Eighteen steps sit behind no title here

Target, region 4 of sigma-70 from Pseudobacteriovorax antillogorgiicola: MQAETSPTKDPGQVAFFVGNLCQEADLIYRFGYALTLSEVGAAKLVMETYRSLIGQLDRLLASSSQDIRLELAKAAWHIFQSWNETFEETDSLVLDFLHSLTIDIRIVLTLVDALGFSPEETAQILELKDVELRRYLAEGRKQMIGFDS

Starting design, a 73-residue minibinder: MLTKKELYALVALEDFLDAAEKYVIENGYDEEVIKEIRKLKEKIKKMRNKGEDVPSPFSILSEDEFLKSIFNN

Predicted structure:
């Protein structure tokens, strides 16, 4: 009997994969905070990202392997780009430095230096050219080193 | 302690797990897979119900994370 050409996840791996997707919800919360400077915005991004994944279950579970963190970050970025809202920043801000950055620099610095994505993965998530991404990263690191020094 | 906004995020995780459970049932997966997904749902449900008695699963970015990455590159 000939096997299917499109691999599917082993049954034992399905529960593991689903569990790992849920364990990475904090990644999306932290990304959403960087995007919105708001805990309300962060929680909303988690909510909308995981609800969007419901419609993608067939695709997510049909593949034999996927980079969970990369899939989540891409989904969250596309959700955020669909927003036409602004969020009130909360009075309890943890990092004054994040407020000092323009949003493009803040996002790149967060993905690479706080969330641990490679520059290549970050460019893929944000759909940026490598040159643009590395320029944002260098500027963000420069401003970080100079902040409150 | 879980905030109201964090509870809504946990509701969405539970909704995702409900959909995953339906998917594995409809596709004839073994009972062990179904049971594992149900365990995950119960974990999230207990976290939602205990709120103040459970640390938030969500965390805020720290300056140390940025500094470690910058100086290790």
């Amino acid at each position: 009997m000939q096997a299917e050409t499109s691999p599917t996840k082993d049954p034992g791996q399905v529960a593991f994969f689903v569990g790992n997707l849920c364990q990475e919800a904090d990644l999306i919360y932290r990304f959403g905070y960087a995007l919105t400077l708001s805990e309300v915005g962060a929680a909303k991004l988690v909510m909308e990202t995981y609800r969007s994944l419901i419609g993608q279950l067939d695709r997510l579970l049909a593949s034999s392997s996927q980079d969970i963190r990369l899939e989540l970050a891409k989904a969250a970025w596309h959700i955020f780009q669909s927003w036409n809202e602004t969020f009130e920043e909360t009075d309890s801000l943890v990092l004054d430095f994040l407020h000092s950055l323009t949003i493009d620099i803040r996002i790149v610095l967060t993905l690479v230096d706080a969330l641990g994505f490679s520059p290549e993965e970050t460019a893929q998530i944000l759909e940026l050219k490598d040159v643009e991404l590395r320029r944002y990263l260098a500027e963000g690191r420069k401003q970080m080193i100079g902040f409150d020094s | 302690m879980l905030t109201k906004k964090e509870l809504y995020a946990l509701v969405a995780l539970e909704d995702f797990l409900d959909a995953a459970e339906k998917y594995v049932i409809e596709n004839g997966y073994d009972e062990e897979v179904i049971k594992e997904i149900r365990k995950l749902k119960e974990k999230i449900k207990k976290m939602r119900n205990k709120g103040e008695d459970v640390p938030s699963p969500f965390s805020i970015l720290s300056e140390d994370e940025f500094l470690k990455s910058i100086f290790n590159n």

The site is mostly helical. Binder helices 1 and 2 cover a largely hydrophobic surface that includes target V18, L21, C22, Y50 and I54. A binder loop passes target D26, Y29 and R30, and helix 3 reaches a patch around target L98, L109 and M144.

All structures and binding effects described here are computed, and none has been measured. Each step makes one or more substitutions in the baseline, the best binder design so far.

1. We begin with A to R at position 12, where the helix 1 alanine rests against target M47 and R51. Were the binder to take on this substitution, the predicted result would be a large loss of binding. No reliable bound arrangement emerges. A long, positive side chain plausibly crowds the spot and repels target R51.

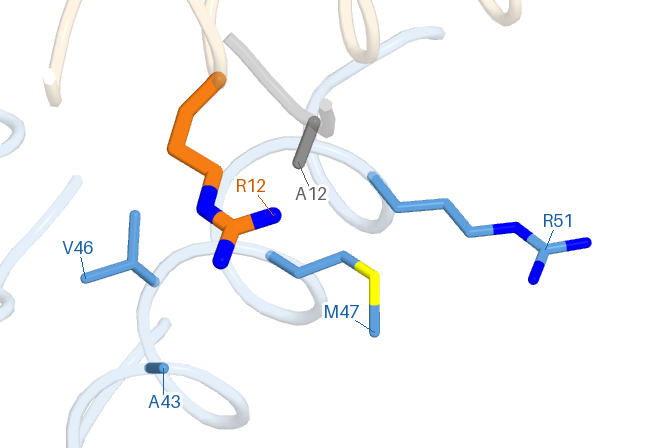
A to R at binder position 12, with the old side chain in gray, the new one in orange, and target A43, V46, M47 and R51 in blue. Dashes in these pictures mark polar contacts in a single prediction; only those that persist from model to model count as bonds in the text.

2. Next is A to D at position 12, replacing the same alanine beside target M47 and R51. Engineered into the baseline, it is predicted to loosen binding sharply. The complex is again uncertain, although aspartate could in principle pair with R51. With both charges failing, the likely need is for something small and nonpolar, and A12 stays.

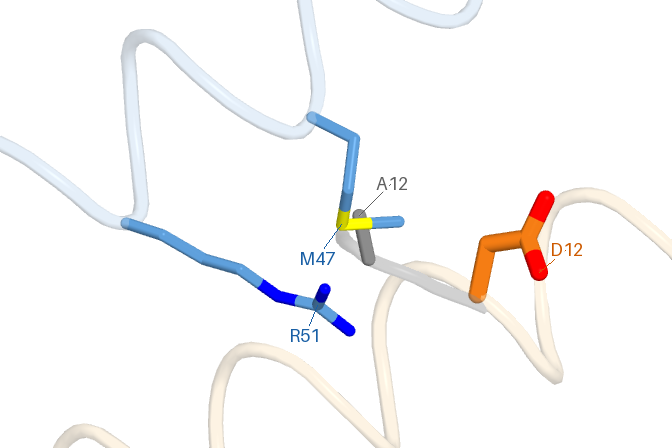
A to D at binder position 12, beside target M47 and R51.

3. E to W at position 65 replaces a helix 3 glutamate that forms a salt bridge with target R30 and touches target A114. Carrying it, the modelled complex appears far less stable than the baseline. The tryptophan cannot be placed with confidence. Trading a charge pair for a bulky ring may be the cost.

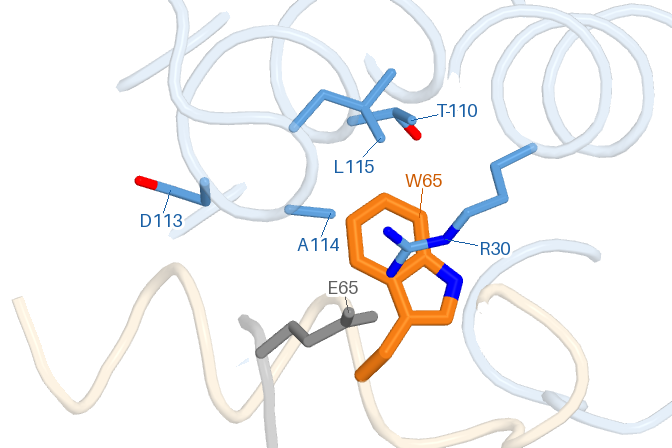
E to W at binder position 65, overlaid on the baseline pose, with target R30, T110, D113 and A114.

4. K to A at position 5 shortens a helix 1 residue that lies against target V40. The predicted result is an improvement in binding, and this design becomes the baseline. The alanine only grazes target V40 and A43, while binder S59 gains a hydrogen bond to target R30. A small side chain may let the helix settle more comfortably.

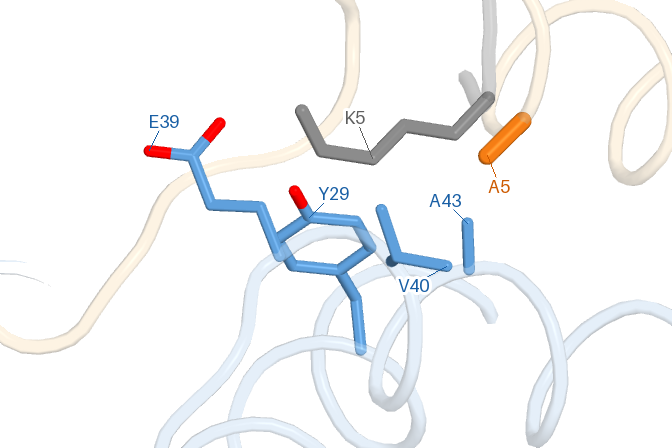
K to A at binder position 5, with target Y29, E39, V40 and A43.

5. This step combines L to K at position 17, Y to K at position 23 and E to D at position 65. The leucine touches target C22, the tyrosine meets target D58 and L61, and the glutamate pairs with target R30. Built into the baseline, the three are expected to loosen binding greatly. The binder shifts, K17 only brushes target C22, and D65 has no lasting partner. Binder K23 contacts target L57 and forms a salt bridge with D58, apparently too little to offset a lost bridge and a new charge near hydrophobic surface.

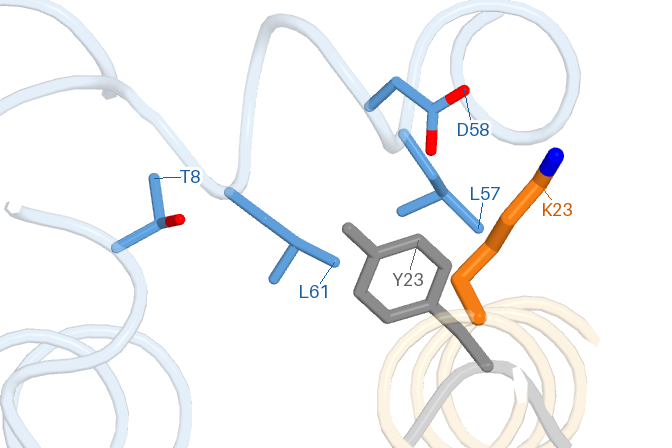
Y to K at binder position 23, with target L57, D58 and L61.

6. Here the substitutions are L to D at position 13, F to I at position 16 and S to E at position 69. The leucine contacts target C22, A25 and Y50, the phenylalanine sits among target L21, C22, Y50, L53, I54 and L57, and the serine touches target D113. The computed complex appears much less stable than the baseline, and its geometry is uncertain. A buried charge at 13, poorer filling at 16 and repulsion from target D113 could each contribute.

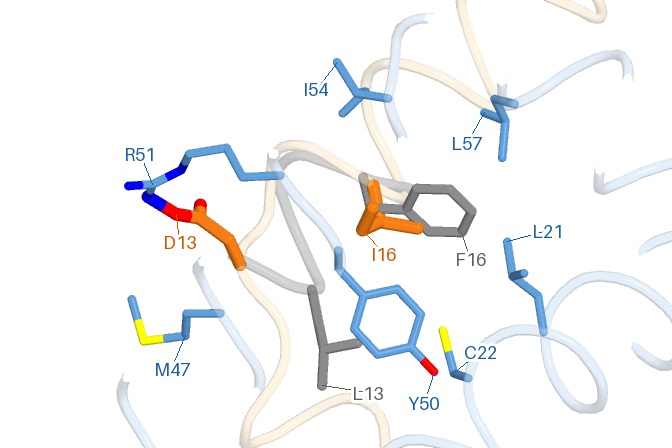
F to I at binder position 16 and L to D at position 13, with target L21, C22, Y50 and I54.

7. E to R at position 6 comes with E to V at position 63 and F to A at position 66. Binder E6 hydrogen-bonds to target Y29 near E39, binder E63 grazes target V94, and binder F66 nestles against target L98, L109, T110 and A114. Were the binder to adopt all three, predicted binding would fall steeply. In a shifted pose, V63 meets target R30 and L98, but R6 has no stable contact, A66 hardly reaches the target, and binder S59 loses hydrogen bonds. Removing the large ring is a likely cause, though it is not tested alone.

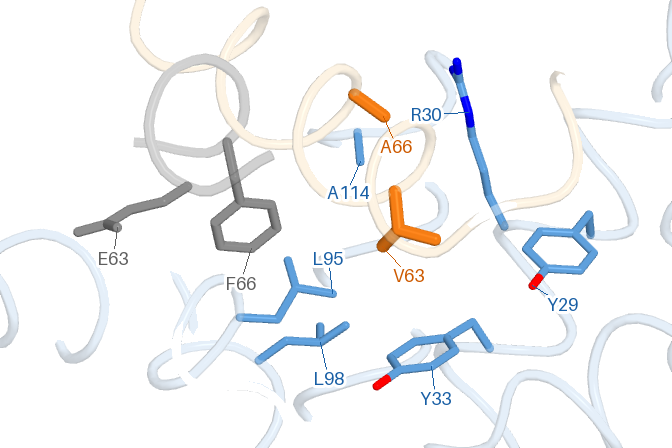
F to A at binder position 66 and E to V at position 63, with the old binder overlaid on the new pose near target R30, L98 and A114.

8. This step makes F to M at position 16, V to A at position 33 and S to F at position 59. The phenylalanine fills the patch around target Y50, the helix 2 valine touches target P11 and V14, and the loop serine hydrogen-bonds to target D26 and R30. Together they loosen modelled binding severely. The binder moves, with M16 retaining target Y50, I54 and L57, A33 retaining target V14, and F59 just skimming target D26. Thinner packing and lost hydrogen bonds probably both matter.

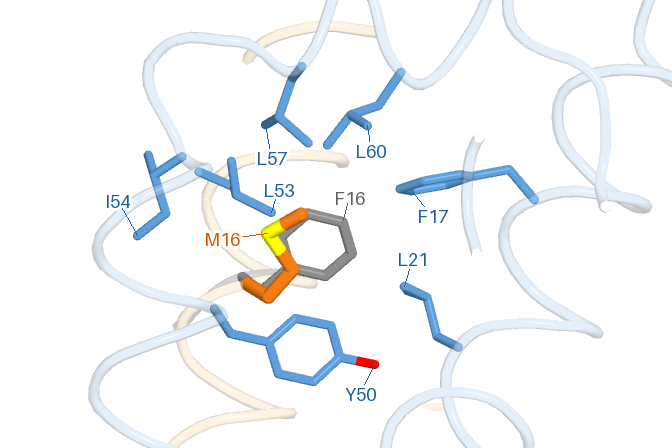
F to M at binder position 16, with target L21, Y50, L53, I54 and L57.

9. L to K at position 17 is now joined by F to Y at position 58 and E to Y at position 65. The leucine touches target C22, the loop phenylalanine lies against target A25, Y29 and V46, and the glutamate bridges to target R30. With these, the predicted complex appears far less stable than the baseline. No dependable pose is found. As in step 5, a lysine at 17 accompanies the loss of E65, so the added hydroxyl at 58 cannot be singled out.

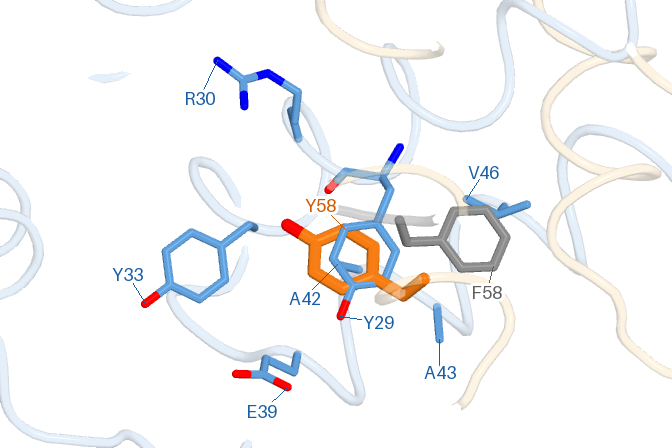
F to Y at binder position 58, overlaid on the baseline pose, with target Y29, Y33, E39 and V46.

10. Next come D to N at position 15, F to A at position 16 and F to L at position 58. The aspartate forms a salt bridge with target R51, while the two rings occupy the patches around target Y50 and Y29, respectively. The expected result is a large loss of binding, with no trustworthy placement of the binder. Shrinking two hydrophobic anchors while neutralizing a charge pair probably removes too much support.

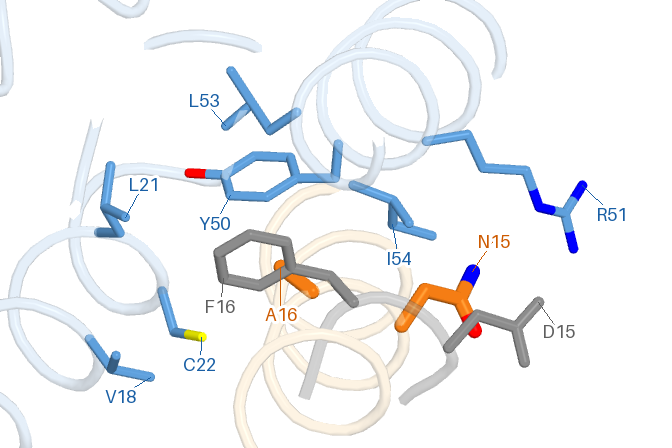
F to A at binder position 16 and D to N at position 15, overlaid on the baseline pose, with target L21, Y50, R51 and I54.

11. This step makes Y to N at position 8, Y to N at position 29 and L to M at position 40. Binder Y8 grazes target M47, binder Y29 rests on target P11 and V14 from a loop, and binder L40 in helix 2 meets target V18 and G19. Engineered into the baseline, the set tightens predicted binding, and all three are carried forward. N8 still grazes target M47, N29 has no steady partner, and M40 keeps the leucine's contacts while adding target L21 and C22. Nearby packing rearranges: binder F16, L17 and I37 gain target F17, L21 and V18, respectively, while some older contacts with target C22 and V18 disappear. Flexible methionine may fit this surface better, but either asparagine could share the credit.

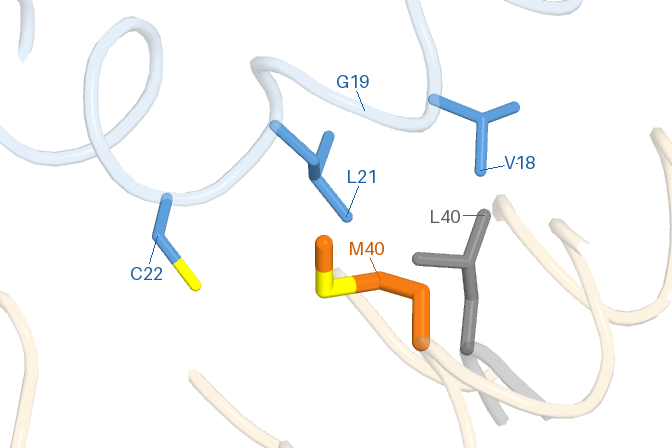
L to M at binder position 40, with target V18, G19, L21 and C22.

12. The substitutions are M to Y at position 47, P to Y at position 57 and I to Y at position 60. Binder M47 brushes target C22, the loop proline rests on that same cysteine, and the isoleucine contacts target Y33 and E39. Carrying the tyrosines, the modelled complex appears much less stable than the baseline. Those at 47 and 60 find no lasting contact, and the one at 57 only skims target C22 and A25. The loop may depend on proline's rigidity or isoleucine's compact fit.

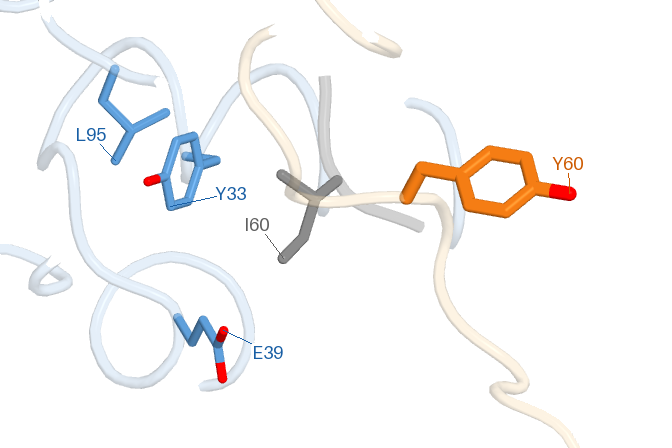
I to Y at binder position 60, with target Y33, E39 and L95.

13. E to Y at position 6 replaces the helix 1 glutamate that hydrogen-bonds to target Y29 and sits near the like charge of target E39. Were the binder to take it on, predicted binding would drop sharply. The new ring leans on target Y29 without the hydrogen bond, and the pose shifts. That bond seems to be worth more than relief from repulsion, consistent with the arginine in step 7.

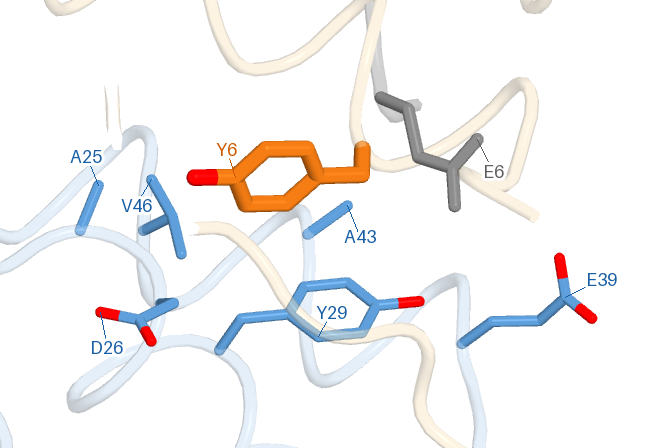
E to Y at binder position 6, with target Y29, E39, A43 and V46.

14. S to Y at position 59 changes the loop serine that hydrogen-bonds to target D26 through both backbone and side chain. Placed in the baseline, it loosens computed binding. Only the backbone bond survives, and binder F58, I60 and L61 each lose some packing, although helix 3 gains some. A small hydrogen-bonding residue probably seats this loop better than a ring, as step 8 also suggests.

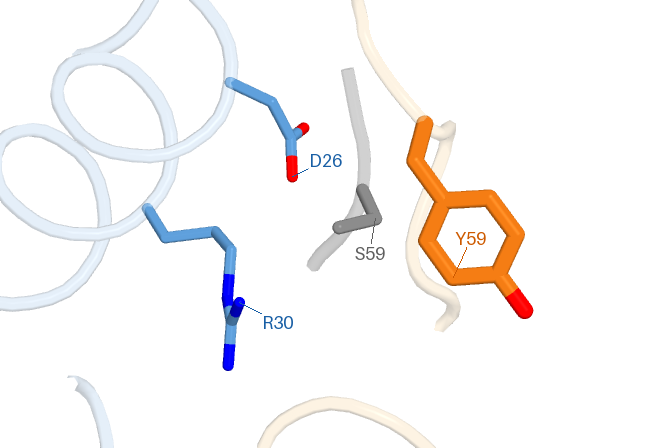
S to Y at binder position 59, with target D26 and R30.

15. Y to F at position 23 removes the hydroxyl from a helix 1 ring lying against target D58 and L61. The modelled complex appears about as stable as the baseline, which keeps its tyrosine. Phenylalanine holds both contacts and adds target L57, while binder V33 loses target P11. The hydroxyl seems to contribute little.

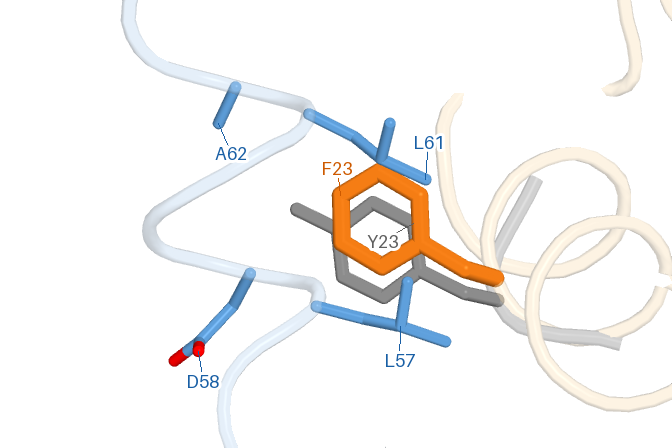
Y to F at binder position 23, with target L57, D58, L61 and A62.

16. This step combines F to L at position 16, F to S at position 66 and L to D at position 67. Binder F16 contacts target F17, Y50, L53, I54 and L57, binder F66 fills the patch around target L109, and binder L67 touches target M144. The predicted result is a large loss of binding. In a shifted pose, L16 keeps most of the ring's partners, but neither S66 nor D67 holds on to the target. This points toward lost hydrophobic packing in helix 3, without clearing the change at 16.

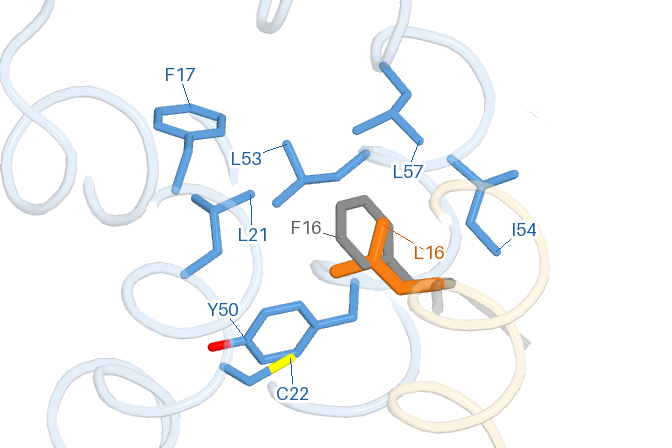
F to L at binder position 16, with target F17, L21, Y50, I54 and L57.

17. F to Q at position 58 comes with E to V at position 63 and I to F at position 70. The phenylalanine contacts target A25, Y29 and V46, the glutamate lies near negatively charged target D148, and the isoleucine meets target R141 and M144. Added to the baseline, these are expected to weaken binding greatly. The pose is too uncertain for contacts to explain why, though a polar residue at 58 or extra bulk at 70 could be responsible.

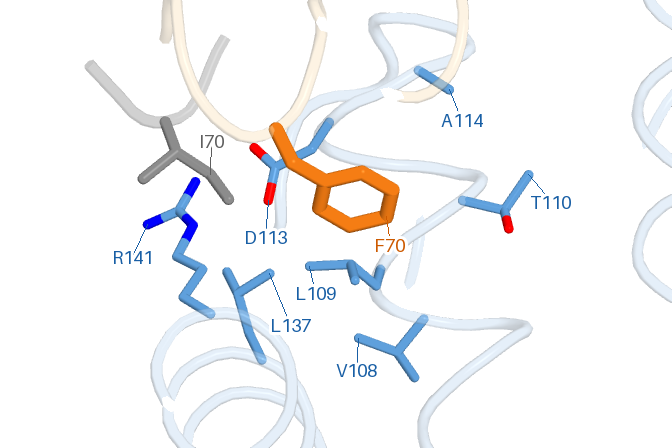
I to F at binder position 70, overlaid on the baseline pose, with target L109, D113, L137 and R141.

18. A to L at position 5 enlarges the alanine, which now rests on target V40. Carrying leucine, the predicted complex appears less stable than the baseline, so alanine stays. Leucine still touches V40, but binder A9 loses target A43 and binder M40 loses target C22, while contacts appear at target P11 and D148. Taken with step 4, this suggests that a small residue suits the position.

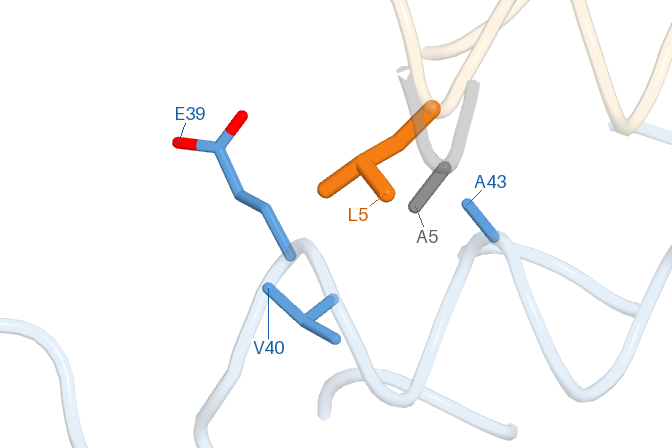
A to L at binder position 5, with target E39, V40 and A43.

The best design comes from step 11 and is predicted to bind far better than the start, with a confidently modelled interface. It carries K to A at position 5, Y to N at positions 8 and 29, and L to M at position 40.

Its sequence is: MLTKAELNALVALEDFLDAAEKYVIENGNDEEVIKEIRKMKEKIKKMRNKGEDVPSPFSILSEDEFLKSIFNN

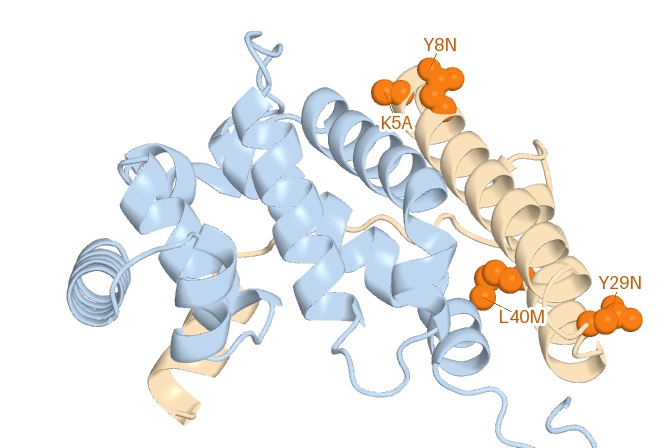
The final complex, with the target in pale blue, the binder in pale orange and the side chains that differ from the start as orange spheres.

For this target, the predictions favor a chain of hydrophobic anchors. Binder L13, F16, L17 and M40 cover the surface around target V18, L21 and Y50, binder F58 sits by target Y29 and V46, and binder F66, L67 and I70 cover the patch around target L109 and M144. These positions change only in combinations, so their individual importance is inferred. At binder position 23, tyrosine and phenylalanine serve about equally.

The predictions also favor alanine at binder positions 5 and 12, along with well-placed polar partners: E6 for target Y29, S59 for target D26, E65 for target R30 and, less certainly, D15 for target R51. They argue against charge at 12, bulk at 5, aromatic rings at 6, 59 or 65, and combinations that shrink the hydrophobic anchors or make them polar.